Substitutions in an antibody Fv against a Euzebya septum formation-related domain-containing protein

The target is a septum formation-related domain-containing protein from Euzebya, possibly a single domain of it: MVIAAFLVLAAFGSACSQNALEFTIGECVNLPDGTQISDYETVDCGEAHDAEVYALPQHPDGAEAAFPGQSVLEEFADERCKQDFEAYVGIEYNQSTIYSTALTPSQESWDGAEDREIVCLLVGEPLEDSSGFAQLTGSKEGSGE

The starting Fv, with VH and VL each numbered sequentially: VH: QVQLQHSGGGLEQPGGSLRISCAASGFTFSSYNMSWVRQAPGKGLQWVSTIGGGGGGTHYADSVRGRFTVSRDTSKNMVYLQMNSLRVEDTALYYCVKGNKDFDFWGQGTLVTVSS VL: DIQMTQSPATLSVSPGETVTLSCRASQSVNAALAWYRHKAGQAPMILVSGASSRASGAPARFSGSGYGTEFTLTITSLQSEDFAVYYCLQDRSLPFTFGQGTKVEVK

Computed backbone of the complex, before any changes:
Amino acid sequence: MVIAAFLVLAAFGSACSQNALEFTIGECVNLPDGTQISDYETVDCGEAHDAEVYALPQHPDGAEAAFPGQSVLEEFADERCKQDFEAYVGIEYNQSTIYSTALTPSQESWDGAEDREIVCLLVGEPLEDSSGFAQLTGSKEGSGE
Amino acid sequence: QVQLQHSGGGLEQPGGSLRISCAASGFTFSSYNMSWVRQAPGKGLQWVSTIGGGGGGTHYADSVRGRFTVSRDTSKNMVYLQMNSLRVEDTALYYCVKGNKDFDFWGQGTLVTVSS
Amino acid sequence: DIQMTQSPATLSVSPGETVTLSCRASQSVNAALAWYRHKAGQAPMILVSGASSRASGAPARFSGSGYGTEFTLTITSLQSEDFAVYYCLQDRSLPFTFGQGTKVEVK
Repeated sequence: MVIAAFLVLAAFGSACSQNALEFTIGECVNLPDGTQISDYETVDCGEAHDAEVYALPQHPDGAEAAFPGQSVLEEFADERCKQDFEAYVGIEYNQSTIYSTALTPSQESWDGAEDREIVCLLVGEPLEDSSGFAQLTGSKEGSGE
Repeated sequence: QVQLQHSGGGLEQPGGSLRISCAASGFTFSSYNMSWVRQAPGKGLQWVSTIGGGGGGTHYADSVRGRFTVSRDTSKNMVYLQMNSLRVEDTALYYCVKGNKDFDFWGQGTLVTVSS
Repeated sequence: DIQMTQSPATLSVSPGETVTLSCRASQSVNAALAWYRHKAGQAPMILVSGASSRASGAPARFSGSGYGTEFTLTITSLQSEDFAVYYCLQDRSLPFTFGQGTKVEVK
């Protein structure tokens, strides 16, 4: 399993829909293995889960703007998701034991579906020898963890 | 104010064992990861081990995995590093460190010397 | 393991100068990069967290920048207590790794 802390490859939506992956704030999910996300599984937050959705900000570029490049988009998402973290979790990011990562539009979804959505995810601590994260149990909304 | 008070340390022979300790005060102990970082004579800093706060796990550098055990006692606000099968290269000043994303605050360190 | 490489190894400067220290990661660590000052006989002190956020209690003359693999620490108007060894740390992935250090010494 190769999952970077920021996901080296962006999350994506189906080209056949406007962001075919429709995430909801507060939703707990398991993400498929691999480098691109084409689907996911919603699970009860009381059970172990890979991530919890906590914010869905929009990238400011308009519908006709060129894809800014994956690394530029990932840096934007990282900064934005950390800005939104405290409002959801109840403690500022660097003081929390909880980590953040993001799903970002792919070039395909950016160009074809006008996808501008950043999906901010709560994840557990970094795993050894890898770019992956431990699972969480329980919703972290308002936890102050 | 945050305080991390070291105890233990000293001289051991290769193959021996030693436990070093760190007493924490001035913060909510159970909410923070605690780490050990060491510095061998004339060398830079090396992360050794981390133990999570409530519910977090233990993690070790490859050079100490299987030989060192980190633990904590939340009722006494203590962090321990049990060092077994000591080697000469384990000789270092060992720092107890507080922090979840960064190593926010460091104790003064305790010296462990391994030599025959 | 992510290797952190600091440069220069040693920097000889006078008080009051502005200096820039560099840290390079062997693969991206995003913004998970901290800077520490380590004066002889004292515990290390955090200066910058998250690549660019000055730590609470760190003097205003310290600033950090960078993202991904290239990072810098800038010290403006160097003071007597700034003659020390500086370390960068990545905390994005285990094992957490430090750079080998940059020694800042008086000219």

All structures and binding effects here are computed, not measured, and may be mistaken.

Round 1. In VH, N to F at position 100 and K to R at position 101 are together predicted to be severely damaging. In the parent sequence, these CDR-H3 residues grip the target backbone. VH N100 hydrogen-bonds to that of Q95 and rests against S96 and T97, while VH K101 bonds to that of Y93, S96 and I98 and lies against Y93, N94 and Y99. The variant has no reliable pose. Phenylalanine has no polar side-chain group, and arginine's broad tip may not fit where lysine's compact amine does. The parent sequence stays.

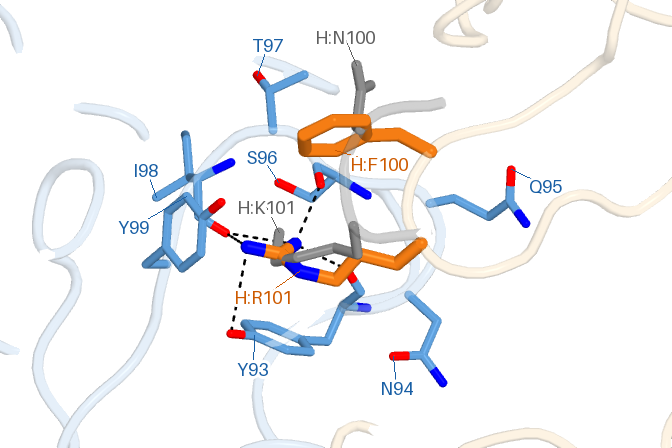
VH N100F and K101R beside target Y93 to Y99, with old side chains gray, new ones orange and target residues blue. The close-ups each come from a single predicted structure, whose polar contacts are dashed; a bond that most other predictions lack is treated as absent in the text.

Round 2. K to N at VH position 101, with N to S at VL position 30, is predicted to be very harmful. No dependable pose emerges, and both are dropped. VL N30, in CDR-L1, has no stable contact to lose, so suspicion falls on the lysine substitution: asparagine is neutral and probably too short to reach the same backbone carbonyls.

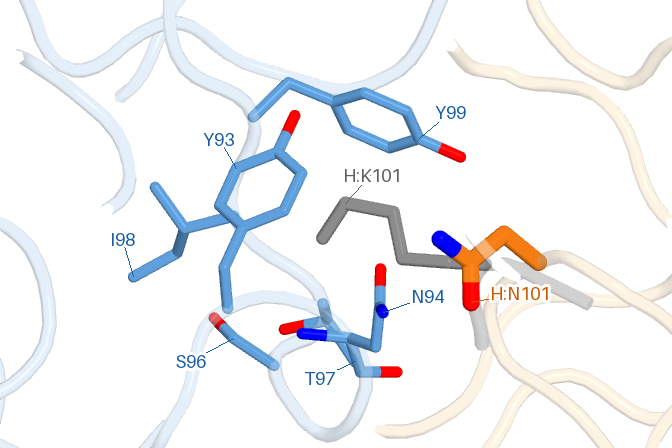
VH K101N overlaid on the parent pose, near target Y93, S96 and I98.

Round 3. S to Y at VH position 31 and S to L at VL position 93 give a pair predicted to be harmful. The CDR-H1 tyrosine only grazes target T97, as serine does. The CDR-L3 leucine brushes target M1 and S130 instead of P126 and S130. VH H59 and the VH Y60 backbone gain contacts with target E128, so the contacts do not explain the decline. Neither substitution is kept.

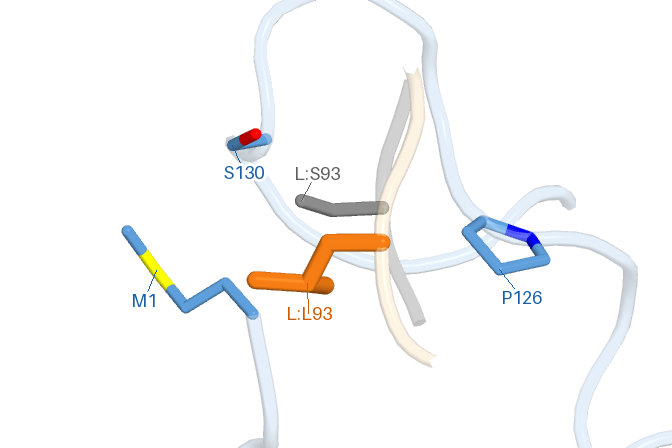
VL S93L with target M1, P126 and S130.

Round 4. Combining N to I at position 33 with N to D at position 100, both in VH, is predicted to be highly damaging. N33, in CDR-H1, is only marginally in touch with target T97, whereas N100 bonds to the target Q95 backbone. Aspartate keeps asparagine's shape but loses its hydrogen-bond donor and adds charge, which may be why no credible pose remains. The parent sequence is unchanged.

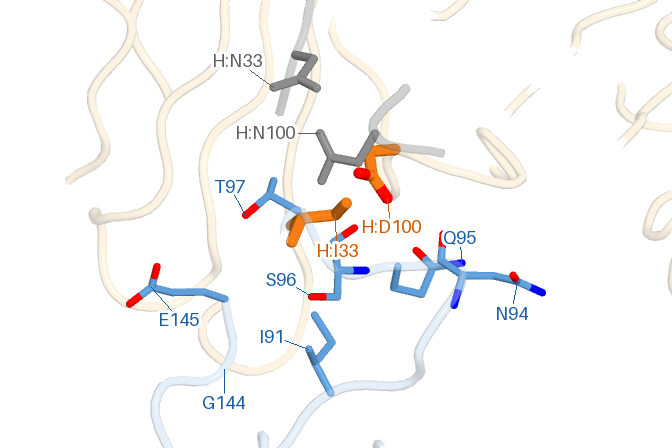
VH N33I and N100D near target N94, Q95, S96 and T97.

Round 5. VH takes S to G at position 31 and G to D at position 57, and the result is predicted to be harmful. Position 31 still just skims target T97. In CDR-H2, a glycine with no steady contact becomes a carboxylate close to target E125, making charge repulsion a plausible cause. Both are discarded.

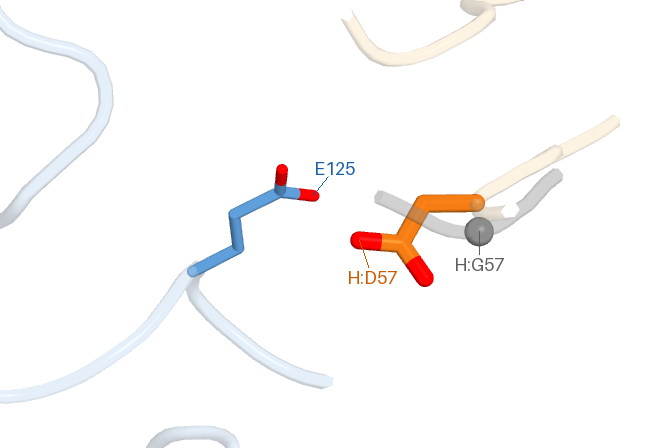
VH G57D beside target E125.

Round 6. Y to L at VH position 32, alongside N to D at VH position 100, is predicted to be severely harmful. Each parent residue hydrogen-bonds to target Q95, Y32 from CDR-H1 and N100 from CDR-H3. Leucine lacks the tyrosine hydroxyl, and aspartate again removes the amide. The model cannot place the variant with confidence, and the parent sequence stands.

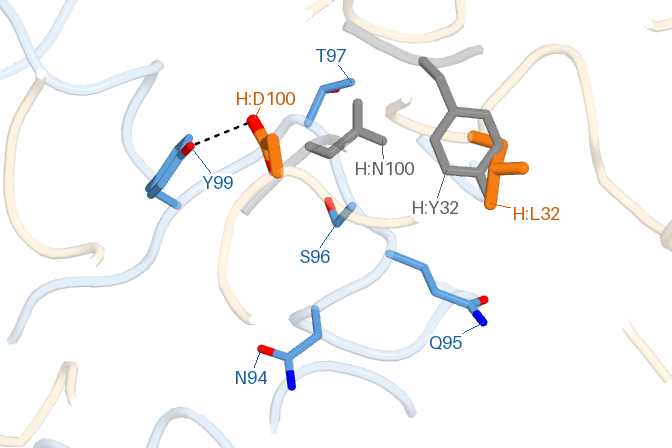
VH Y32L and N100D near target N94 to T97 and Y99.

Round 7. In VL, N to T at position 30 plus L to G at position 94 is predicted to be damaging. Threonine picks up only faint contact with target F12, D78 and K82. In CDR-L3, leucine's packing against target E128 shrinks to a light touch on L127 and E128, and the VH Y32 bond to target Q95 also disappears. Glycine probably leaves a gap and loosens the loop. Neither substitution carries forward.

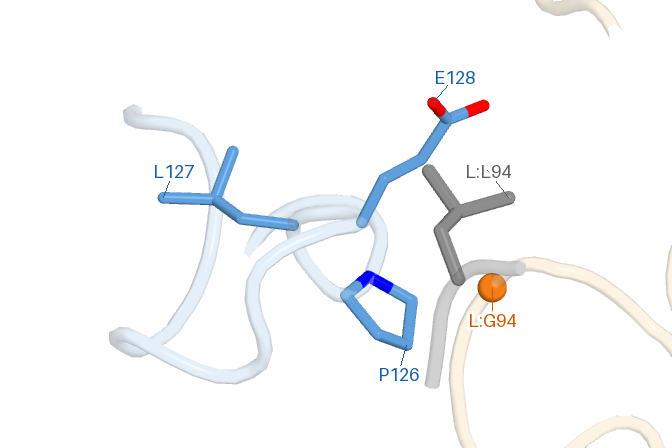
VL L94G with target P126, L127 and E128.

Round 8. D to E at VH position 102 and D to N at VL position 91 are jointly predicted to be helpful. The contacts hardly account for it: the CDR-H3 acid brushes target N94 before and after, and the CDR-L3 residue adds a slight touch on target P126 to one on Y99. Shedding a negative charge may suit this acidic target, but neither substitution is tested alone. Both enter the parent sequence.

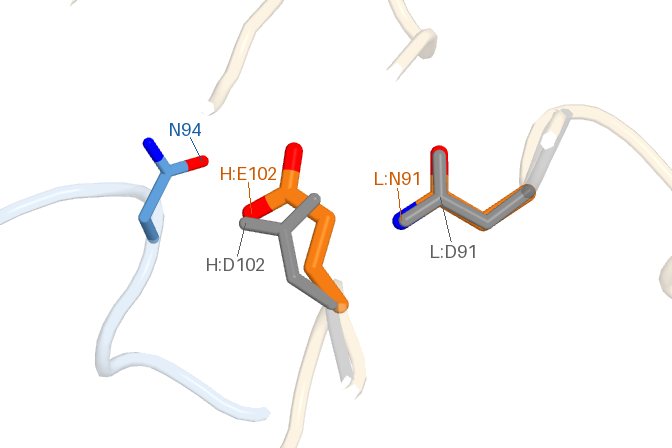
VH D102E and VL D91N, shown with target N94.

Round 9. H to N at position 59 and N to S at position 100 of VH are predicted to be very damaging, and are not adopted. The CDR-H2 histidine both bonds to and packs against target E125, and N100 holds the target Q95 backbone. The replacements are polar but smaller, so they may fall short of these partners. No trustworthy pose is found.

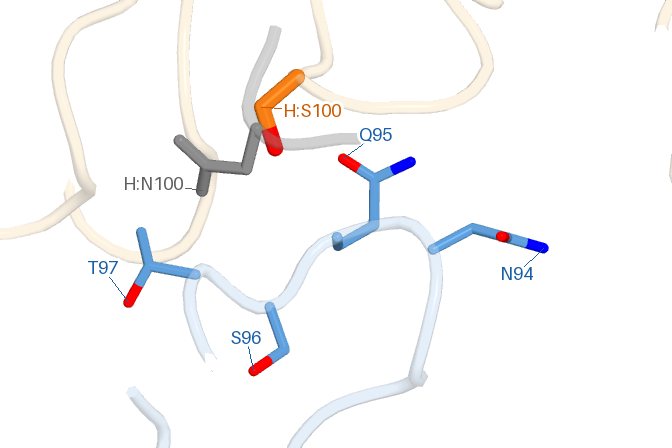
VH N100S near target N94, Q95, S96 and T97.

Round 10. D to G at VH position 104, paired with F to I at VL position 96, is predicted to be highly harmful. The parent residues have only glancing contacts, VH D104 with target Q95 and VL F96 with target P126, which cannot explain the loss of a confident pose. They may instead support the CDR3 loops or the pairing of VH with VL. Both parent residues stay.

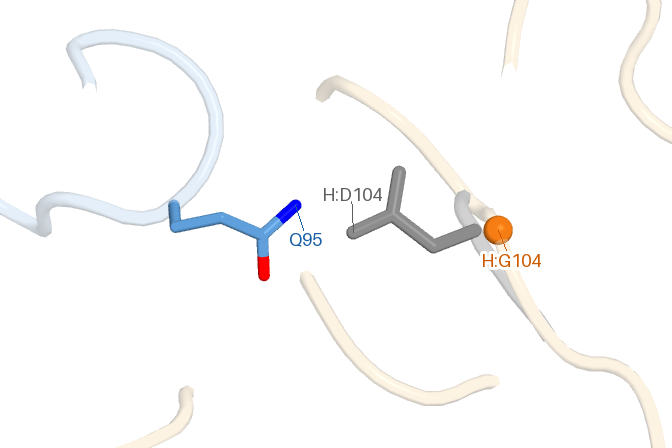
VH D104G overlaid on the parent pose, beside target Q95.

Round 11. Two VL substitutions, A to K at position 31 and F to I at position 96, are predicted to be severely damaging. The CDR-L1 alanine sits at the edge of contact with target D78 and K82, where lysine could crowd the helix or repel K82. However, isoleucine at VL 96 again accompanies an unreliable pose and could be the cause itself. The pair is set aside.

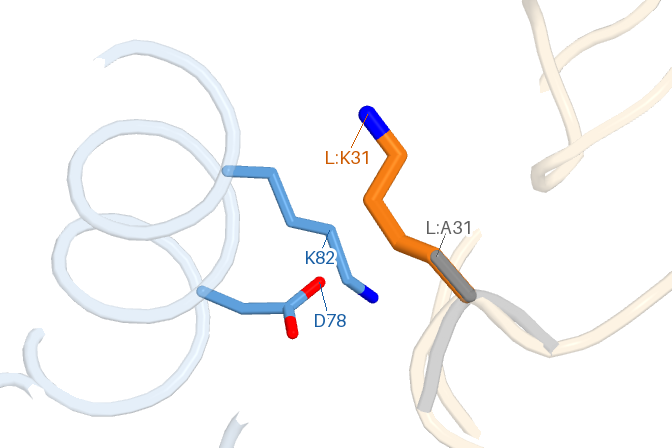
VL A31K overlaid on the parent pose, near target D78 and K82.

Round 12. With K to P at position 101 and D to S at position 104, VH carries a pair predicted to be very harmful. Proline cannot reproduce lysine's bonds to the backbone of target Y93, S96 and I98, and it constrains the loop. Serine replaces an acid that merely grazes target Q95. No convincing pose results, and the parent sequence is retained.

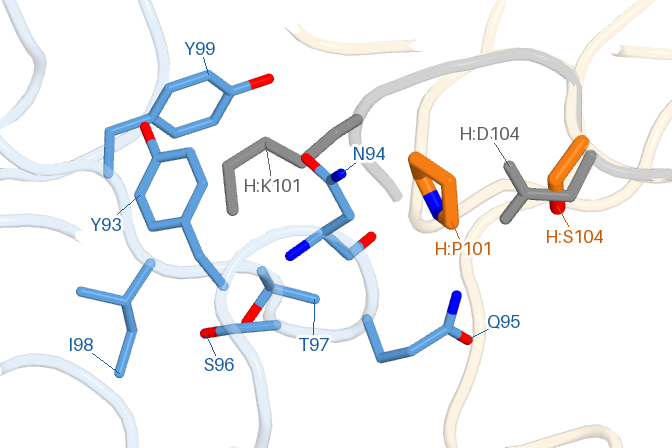
VH K101P and D104S overlaid on the parent pose, beside target Y93 to Y99.

Round 13. S to G at VH position 31 and G to F at VL position 50 are predicted to be harmful together. The VH residue still skims target T97. In CDR-L2, a glycine just touching target N94 becomes a ring packed against K82 and Y93. VL S53 and Y67 gain bonds to target K82 and D78, respectively, while VL Q27 loses one to S130. These mostly added contacts leave the outcome unexplained, and neither substitution is kept.

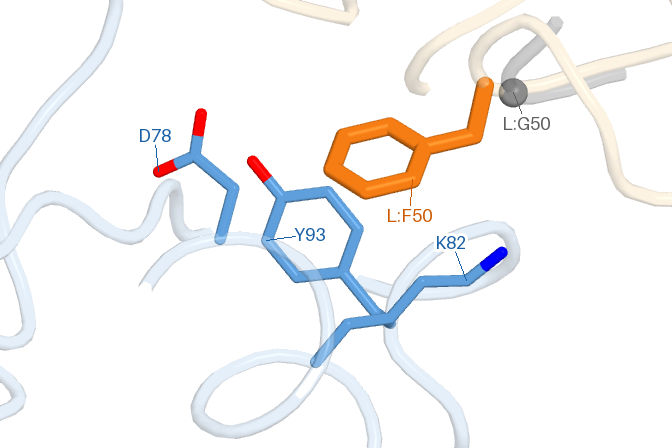
VL G50F with target D78, K82 and Y93.

Round 14. A to S at position 31 and S to Y at position 93, both in VL, are predicted to be advantageous. Where alanine barely reaches target D78 and K82, serine hydrogen-bonds to both, as suits a hydroxyl that can donate and accept. Tyrosine turns light contact with target P126, L127 and S130 into packing on S130. Elsewhere, VH H59 gains a bond to target E128, VL L94 packs against P126, and VL D1 no longer lies near the like-charged D129. VL Q27 and S49 lose their bonds to target S130 and N94. The credit cannot be divided, and both substitutions join the parent sequence.

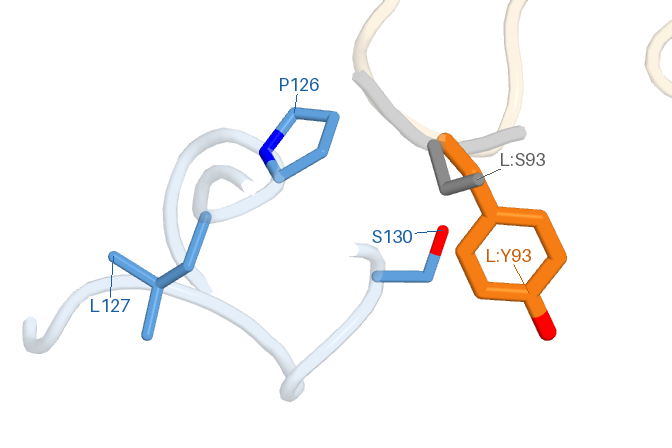
VL S93Y with target P126, L127 and S130.

Round 15. S to R at VL position 49, with R to T at VL position 92, is predicted to be strongly damaging. The new framework arginine packs against target N94, which serine only brushes. In CDR-L3, though, threonine gives up arginine's packing on target F133 for a faint touch on P126, and VL L94 loses its own packing on P126. Weaker contact with this target loop may outweigh the gain. The parent sequence stays.

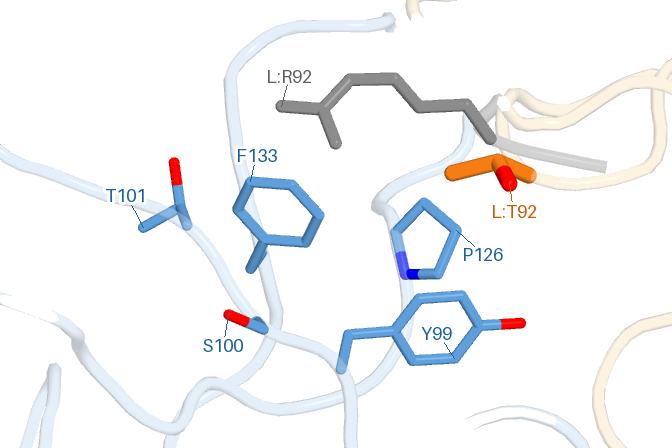
VL R92T with target Y99, S100, T101, P126 and F133.

The best design comes from round 14 and carries VH D102E with VL A31S, D91N and S93Y. It has a confidently modelled interface and is predicted to be far better than the start: VH: QVQLQHSGGGLEQPGGSLRISCAASGFTFSSYNMSWVRQAPGKGLQWVSTIGGGGGGTHYADSVRGRFTVSRDTSKNMVYLQMNSLRVEDTALYYCVKGNKEFDFWGQGTLVTVSS VL: DIQMTQSPATLSVSPGETVTLSCRASQSVNSALAWYRHKAGQAPMILVSGASSRASGAPARFSGSGYGTEFTLTITSLQSEDFAVYYCLQNRYLPFTFGQGTKVEVK

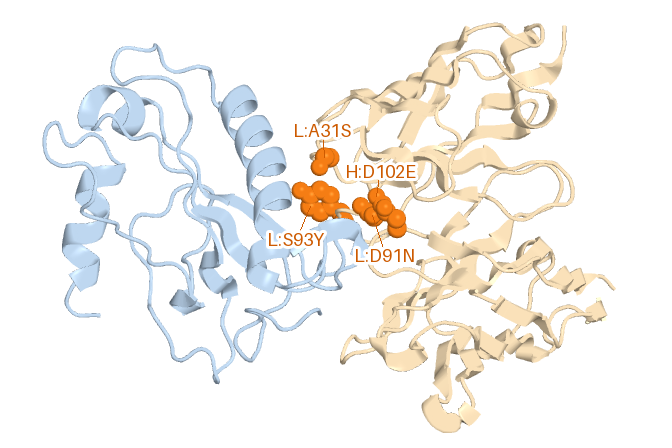
The final complex, with the target pale blue, the Fv pale orange and side chains that differ from the start as orange spheres.

The predictions favor an Fv that holds target Y93 to Y99 through backbone hydrogen bonds, using an amide at VH 100 and lysine's long, amine-tipped side chain at VH 101. Every variant replacing either loses its pose, though always with a second substitution present. Nearby in the final model, VH E102 packs against target N94 and the VL N91 backbone bonds to Y99.

The target loop from E125 to F133 appears to want donors and positive charge for its acids, as VH H59 supplies for E125 and E128 and framework VH R65 for E128. It also favors substantial side chains for packing: VL R92 on F133, VL Y93 on S130 and VL L94 on P126 to E128. On the target helices, the models favor a small hydroxyl at VL 31 for D78 and K82, and the framework ring of VL Y67 against E75 and D78.

With the caveat that all substitutions come in pairs, the predictions argue against an acid near target E125, shortening VL R92 or L94, and replacing VH S31, VH D104 or VL F96 merely because their contacts are slight.